The target is a glyoxalase/bleomycin resistance/extradiol dioxygenase family protein from Paenibacillaceae.

Target sequence: MAEFYPMPMFVKLNVRDLEKSVKWYREAVGFEAVFVMQGMAHLRGAKYQDVMLLAGGAADEEKGIGVVINFSTDDIESLADQARNAKAEIVEGPVIRPWNAKELVIQDIDGYIITFSAPIDIHKKFDEAIDGIR

Starting nanobody, numbered sequentially along the chain: QVQLVESGGGSVQAGGSLRLSCAASGYTSSIRLVAWFRQAPGKGDERVAVIHTIIGGTNYADSVKGRFTISQDNAKNTVYLQMNSLKPEDTALYYCASKRYGGGPGEYDNWGQGTQVTVSS

All structures and binding effects here are computed predictions, not laboratory measurements.

Step 1 makes Leu33Thr in the nanobody's CDR1 and Ile54Tyr in CDR2. Leu33 rests against the target's Glu89, while Ile54 has no stable contact. The pair is predicted to impair binding severely and is dropped. No reliable binding mode emerges, so the contacts cannot explain why.

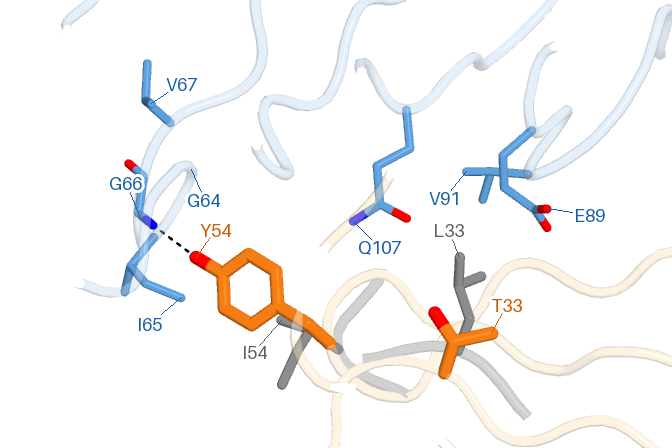
Leu33Thr and Ile54Tyr near target Glu89, Val91 and Gln107, with old side chains gray, new ones orange and target residues blue. Dashes in these pictures mark polar contacts in a single prediction; the discussion ignores those that don't recur across predictions.

Step 2 combines Leu33Asn with Gly104Tyr in CDR3, where the glycine only grazes target Lys87 and Glu89. The variant scores above the starting design and becomes the parent. Asn33 trades leucine's packing for a hydrogen bond to target Gln107, while Tyr104 finds no steady partner. An amide plausibly suits this polar spot, although neither mutation is tested alone.

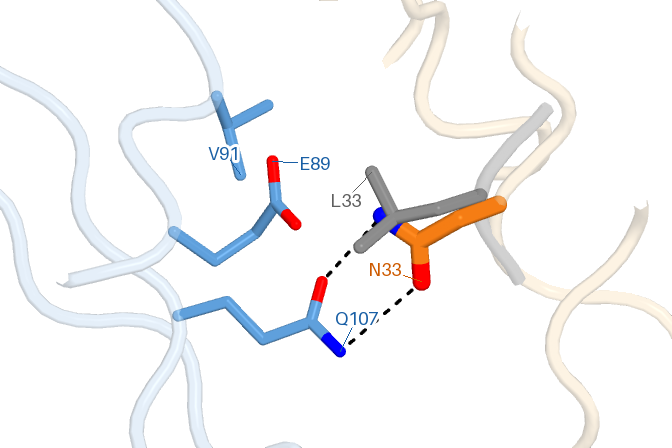
Leu33Asn beside target Glu89, Val91 and Gln107.

Step 3 brings Thr58Val, Tyr101Gln and Gly106Tyr. In CDR2, Thr58 pairs backbone to backbone with target Val91. In CDR3, Tyr101 leans on target Glu62 and Gly106 has no lasting contact. The predicted effect is negative, so the parent stays. Val58 keeps the pairing, Tyr106 engages nothing consistently, and Gln101 touches target Glu62, Lys63 and Gly111, hydrogen bonding to the Lys63 backbone. These added contacts leave the decline unexplained.

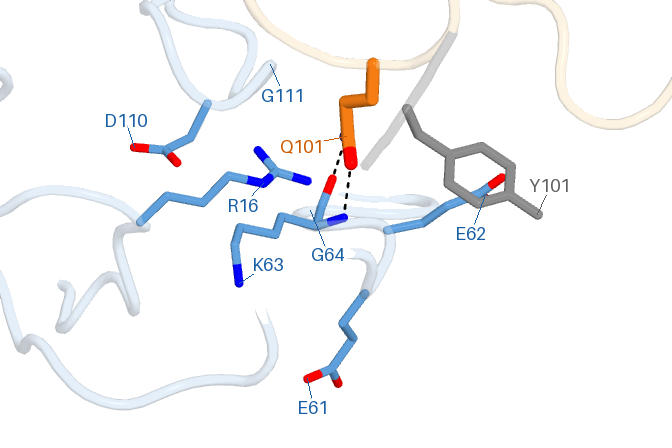
Tyr101Gln among target Glu62, Lys63 and Gly111.

Step 4 changes CDR2 with Ile55Val and Thr58Met. Ile55 sits on the target's hydrophobic Val91 and Ile113, and Thr58 makes the backbone pairing. This is expected to reduce affinity sharply, and both are discarded. The model cannot place the nanobody with confidence. Valine is one carbon shorter and may cover the patch less well, though methionine could also contribute.

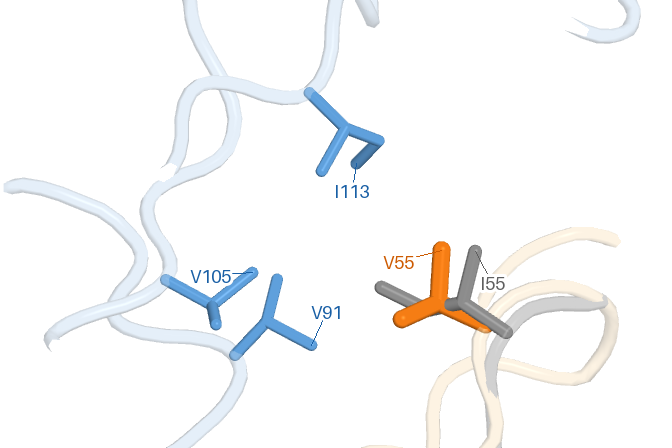
Ile55Val by target Val91, Val105 and Ile113.

Step 5 tries Arg32Lys, Asn33Tyr and Val50Ser. Arg32 forms a salt bridge with target Glu62, Asn33 bonds to target Gln107, and Val50 in CDR2 brushes target Glu89. The result scores far below the parent and is set aside, with no dependable complex. Lysine keeps the charge but lacks arginine's broad hydrogen-bonding group, and tyrosine may be too large to replace the amide.

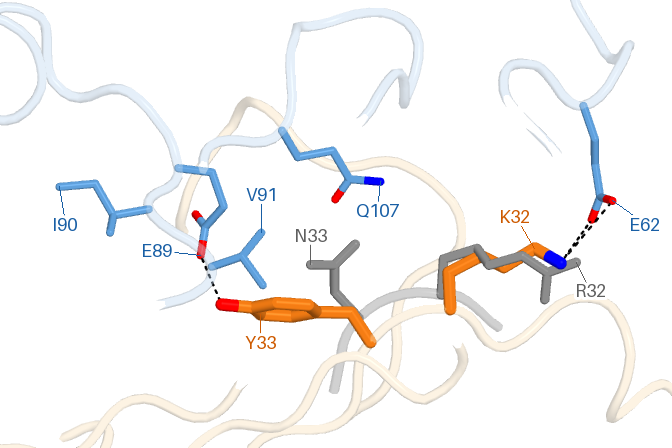
Arg32Lys and Asn33Tyr near target Glu62, Glu89 and Gln107.

In step 6, Asn33His joins Gly57Ser and Tyr108Phe. Besides the Asn33 bond, these positions offer only glancing contacts: Gly57 in CDR2 with target Val91 and Glu92, and Tyr108 in CDR3 with target Glu89. The predicted effect is strongly negative, and nothing is kept. The placement is uncertain, but histidine's ring may fail to reproduce asparagine's bonding geometry.

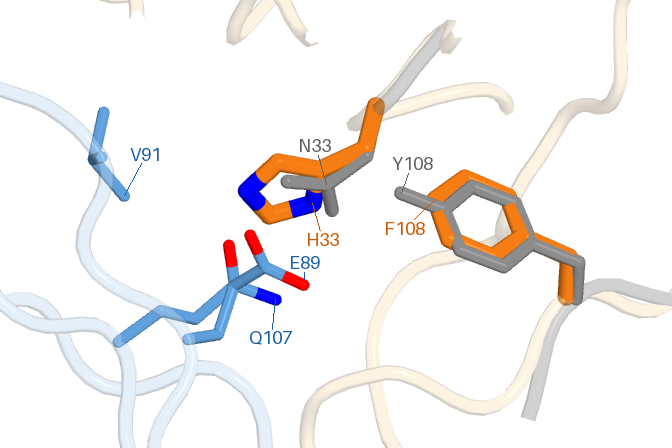
Asn33His and Tyr108Phe, overlaid on the parent's pose, near target Glu89, Val91 and Gln107.

Step 7 pairs Ile55Pro with Gly102His. Ile55 covers target Val91 and Ile113, while Gly102 in CDR3 skims target Arg16 and Ala59. Binding is predicted to be badly impaired, with no convincing arrangement, so the parent stands. Proline restricts the backbone and has less reach than isoleucine, and histidine may crowd the loop.

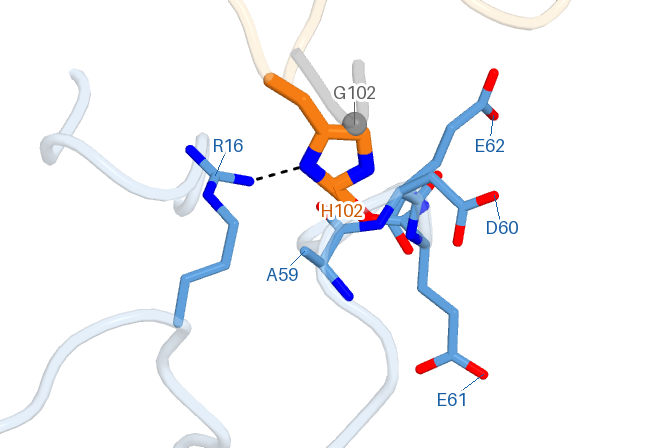
Gly102His near target Arg16, Ala59 and Asp60.

Step 8 makes Asn33Leu, at the partner of target Gln107, and Asp109Gly, at a CDR3 position without stable contacts. The variant scores well below the parent, yields no trustworthy complex and is rejected. Leucine cannot make the side-chain hydrogen bond, but the starting design accommodates it, so added loop flexibility from glycine may matter too.

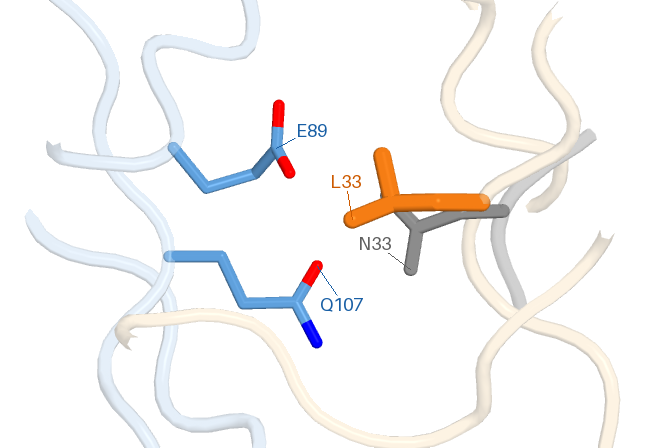
Asn33Leu beside target Glu89 and Gln107.

Step 9 introduces Val50Ala and Tyr108Val, replacing residues that only just reach target Glu89. This is expected to enhance affinity greatly, and the variant becomes the parent. Neither new side chain holds a target contact, and the nanobody's Asn59 loses its bond to the target Ile90 backbone. However, Tyr101 now bonds to target Arg16 and packs on Asp110, while the Gly102 backbone bonds to target Gln107. Removing bulk probably lets CDR3 settle more favorably, though the credit cannot be divided.

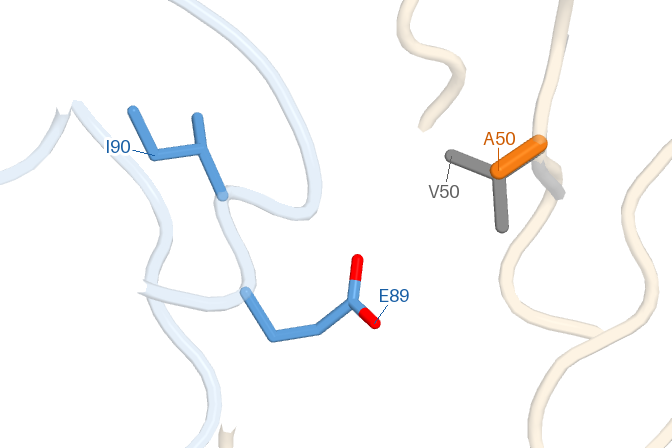
Val50Ala near target Glu89 and Ile90.

Step 10 tests Asn33Arg and His52Tyr. Asn33 bonds to target Gln107, and His52 in CDR2 lies against target Val91. A large reduction in affinity is expected, and the pair is dropped. No clear binding mode remains. Both replacements are bigger, so crowding is a reasonable guess.

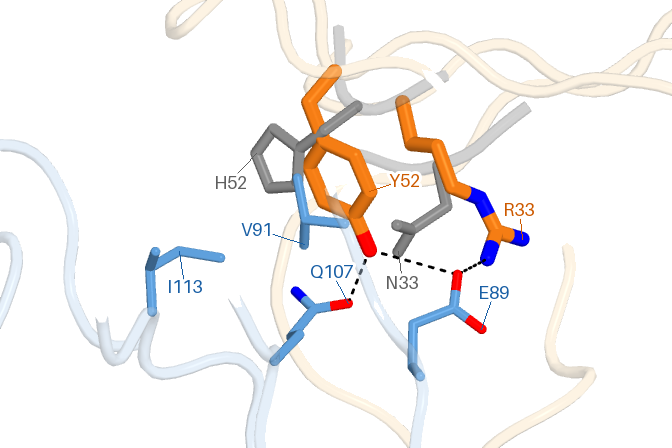
Asn33Arg and His52Tyr near target Glu89, Val91 and Gln107.

Step 11 alters CDR3 with Arg100Lys, Gly102Gln and Tyr104Asp. Arg100 bonds to the target Asp60 backbone, close to the like-charged target Arg16. The Gly102 backbone bonds to target Gln107 and Ile109, and Tyr104 now packs on target Trp24, Lys87 and Ile109. The variant scores far below the parent and is discarded. The nanobody shifts: Lys100 merely grazes target Gln107, Gln102 bonds to target Arg16, and Asp104 forms a salt bridge with target Lys20. These polar contacts apparently cannot replace the lost aromatic packing and backbone bonds.

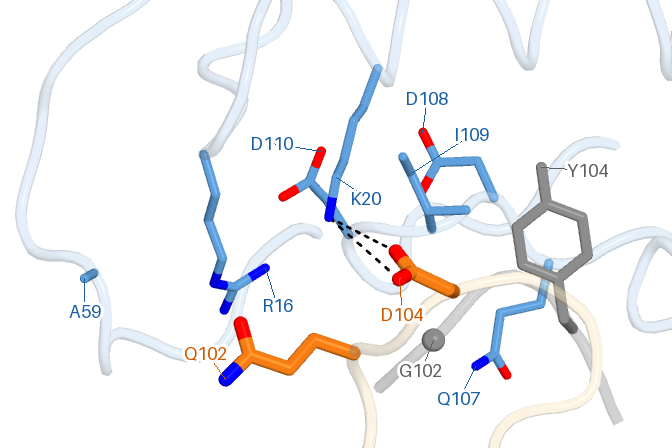
Gly102Gln and Tyr104Asp near target Arg16, Lys20 and Ile109.

Step 12 makes Tyr104Val and Pro105Trp. Tyr104 lies on the target's Trp24 patch, and Pro105 on target Ala88 and Glu89. The predicted effect is heavily negative, leaving the parent in place. With no credible complex to inspect, one can only suspect that valine is too short and tryptophan too bulky.

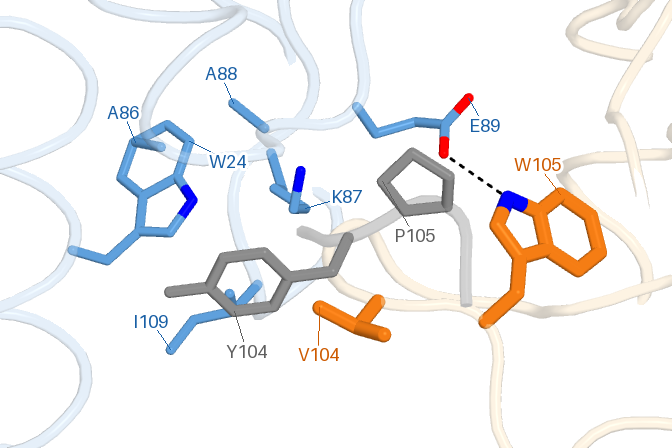
Tyr104Val and Pro105Trp by target Trp24, Lys87, Ala88 and Glu89.

Step 13 combines Gly57Leu with Tyr101Pro. Gly57 lightly touches target Val91 and Glu92, while Tyr101 bonds to target Arg16 and packs on it and Asp110. The pair is predicted to impair binding greatly and is not kept. The docking is unreliable. Proline removes both ring and hydroxyl, and leucine may not fit where glycine does.

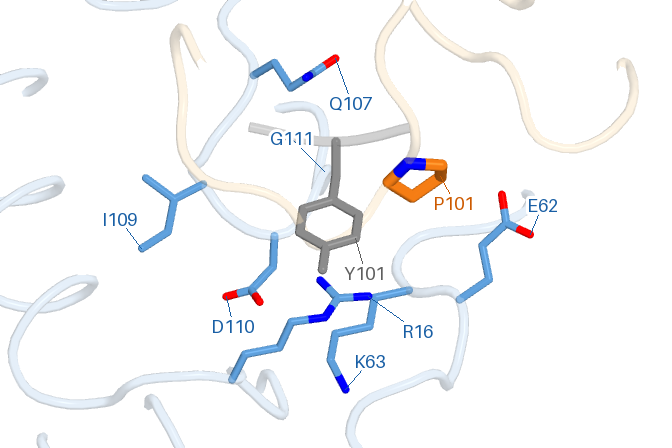
Tyr101Pro, overlaid on the parent's pose, near target Arg16 and Asp110.

Step 14 uses Tyr101Asn and Gly102Leu, changing the residue on target Arg16 and the glycine bonded to target Gln107 and Ile109. This scores far below the parent, which stays. No firm placement results. Asparagine probably lacks tyrosine's reach, and leucine may obstruct the close backbone approach.

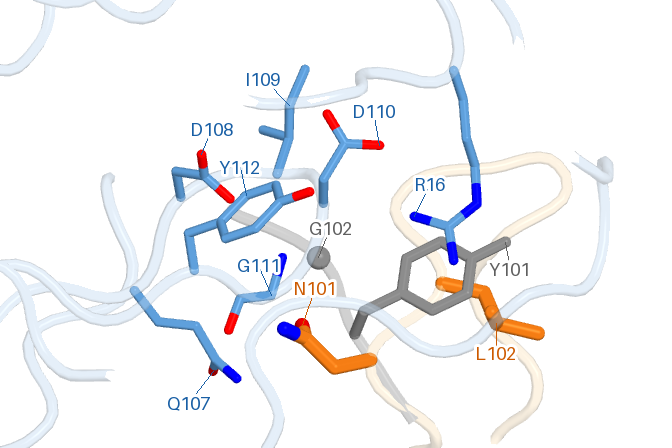
Tyr101Asn and Gly102Leu near target Arg16, Gln107, Ile109 and Asp110.

Step 15 applies Asn59Ser, Gly103Lys and Tyr104Leu. Asn59 in CDR2 skims target Ile90, Val91 and Gly93, the Gly103 backbone bonds to target Trp24 and Glu89, and Tyr104 packs on target Trp24. Affinity is expected to fall steeply, so all are rejected. The complex is poorly defined, perhaps because lysine disturbs the glycine's fit or leucine cannot stand in for a flat ring.

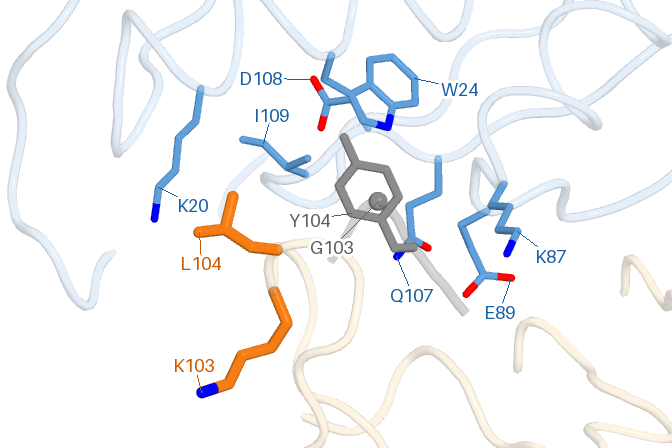
Gly103Lys and Tyr104Leu, overlaid on the parent's pose, near target Trp24, Lys87 and Glu89.

Step 16 pairs Thr58Asn with Gly103Val, both at residues that bind through their backbones, to target Val91 and to target Trp24 and Glu89 respectively. The predicted effect is strongly negative, and the parent is retained. Asn58 keeps its pairing, but the nanobody moves, Val103 only brushes target Arg16, and Tyr101 loses its hold on that arginine. A branched side chain at 103 likely prevents the loop from seating.

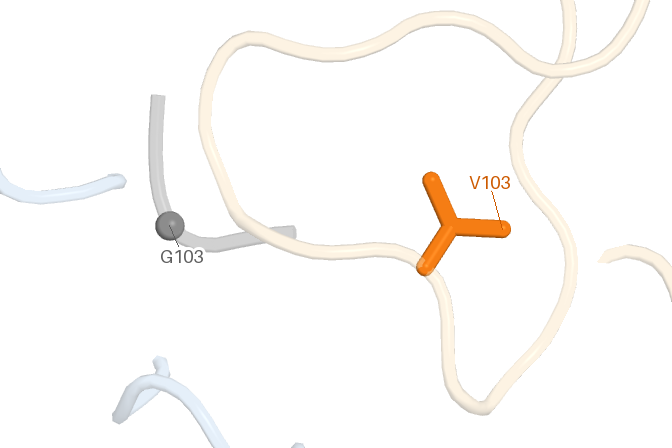
Gly103Val, with the parent laid onto the new pose and no target residue close enough to draw.

Step 17 makes Thr58Ala, Pro105Ala and Glu107Asp. Thr58 pairs with target Val91, Pro105 rests on target Ala88 and Glu89, and the nanobody's Glu107 has no steady partner. Together they are predicted to improve binding, giving a new parent. Ala58 preserves the pairing, Asp107 stays unengaged, and Ala105 makes a backbone hydrogen bond with target Lys87. Alanine has the backbone NH that proline lacks, a plausible source of the gain, though it is not isolated.

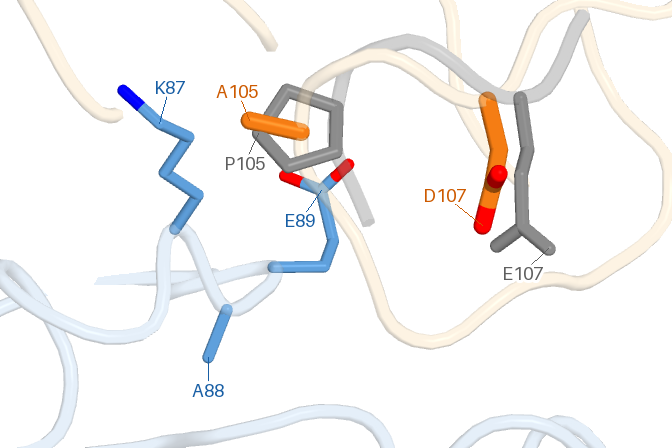
Pro105Ala and Glu107Asp near target Lys87, Ala88 and Glu89.

Step 18 tries Ala58Leu and Arg100His. Ala58 pairs with target Val91, while Arg100 bonds to the target Asp60 backbone and forms a salt bridge with Glu62. Predicted binding is essentially unchanged, and the parent stays. Leu58 keeps the pairing and His100 hydrogen bonds to target Glu62, suggesting that a neutral partner can serve there.

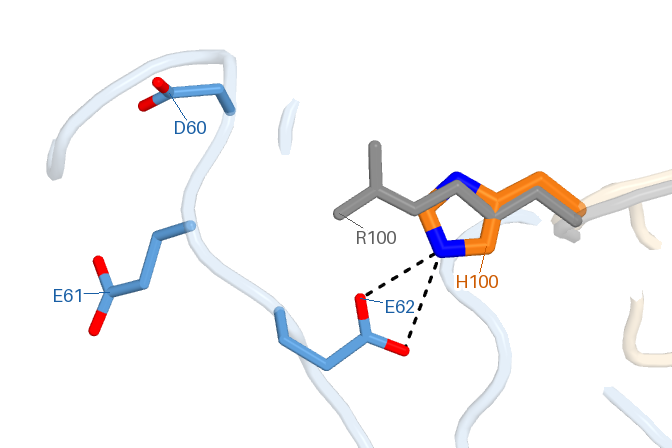
Arg100His beside target Asp60, Glu61 and Glu62.

The best design is the one from step 17, carrying Leu33Asn, Val50Ala, Thr58Ala, Gly104Tyr, Pro105Ala, Glu107Asp and Tyr108Val. It scores far above the start and has a confidently predicted interface.

Final sequence: QVQLVESGGGSVQAGGSLRLSCAASGYTSSIRNVAWFRQAPGKGDERVAAIHTIIGGANYADSVKGRFTISQDNAKNTVYLQMNSLKPEDTALYYCASKRYGGYAGDVDNWGQGTQVTVSS

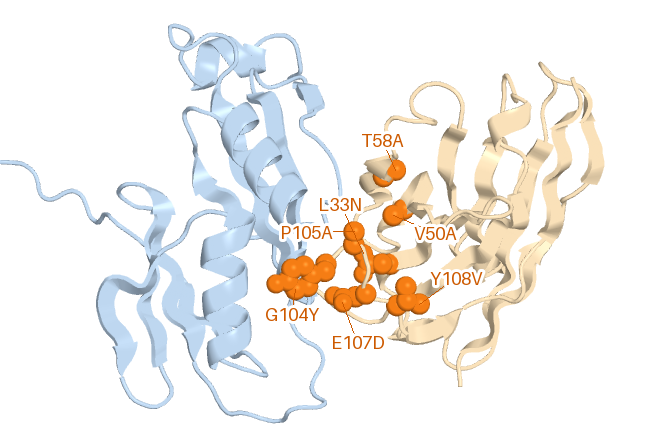
The final complex, with the target pale blue, the nanobody pale orange and mutated side chains as orange spheres.

The predictions favor a binder whose backbone lies close along the target's Lys87 to Val91 stretch, bonding through positions 58, 103 and 105. Position 58 keeps its bond with varied side chains, 105 appears to suit alanine, and glycine is favored at 102 and 103. The favored side chains are Tyr101 on target Arg16 and Asp110, Tyr104 on target Trp24, His52 and Ile55 on the hydrophobic patch around target Val91, and a compact amide at 33 for target Gln107.

The target's acidic residues are met by positive charges: Arg32 and Arg100 at Glu62, and Lys99 and framework Arg47 at Glu89, although histidine seems tolerable at 100. Smaller residues are favored at 50 and 108, taken together. Avoid bulk at 33, side chains at 102 and 103, and loss of the rings at 101 and 104, bearing in mind that each warning comes from mutations made in combination.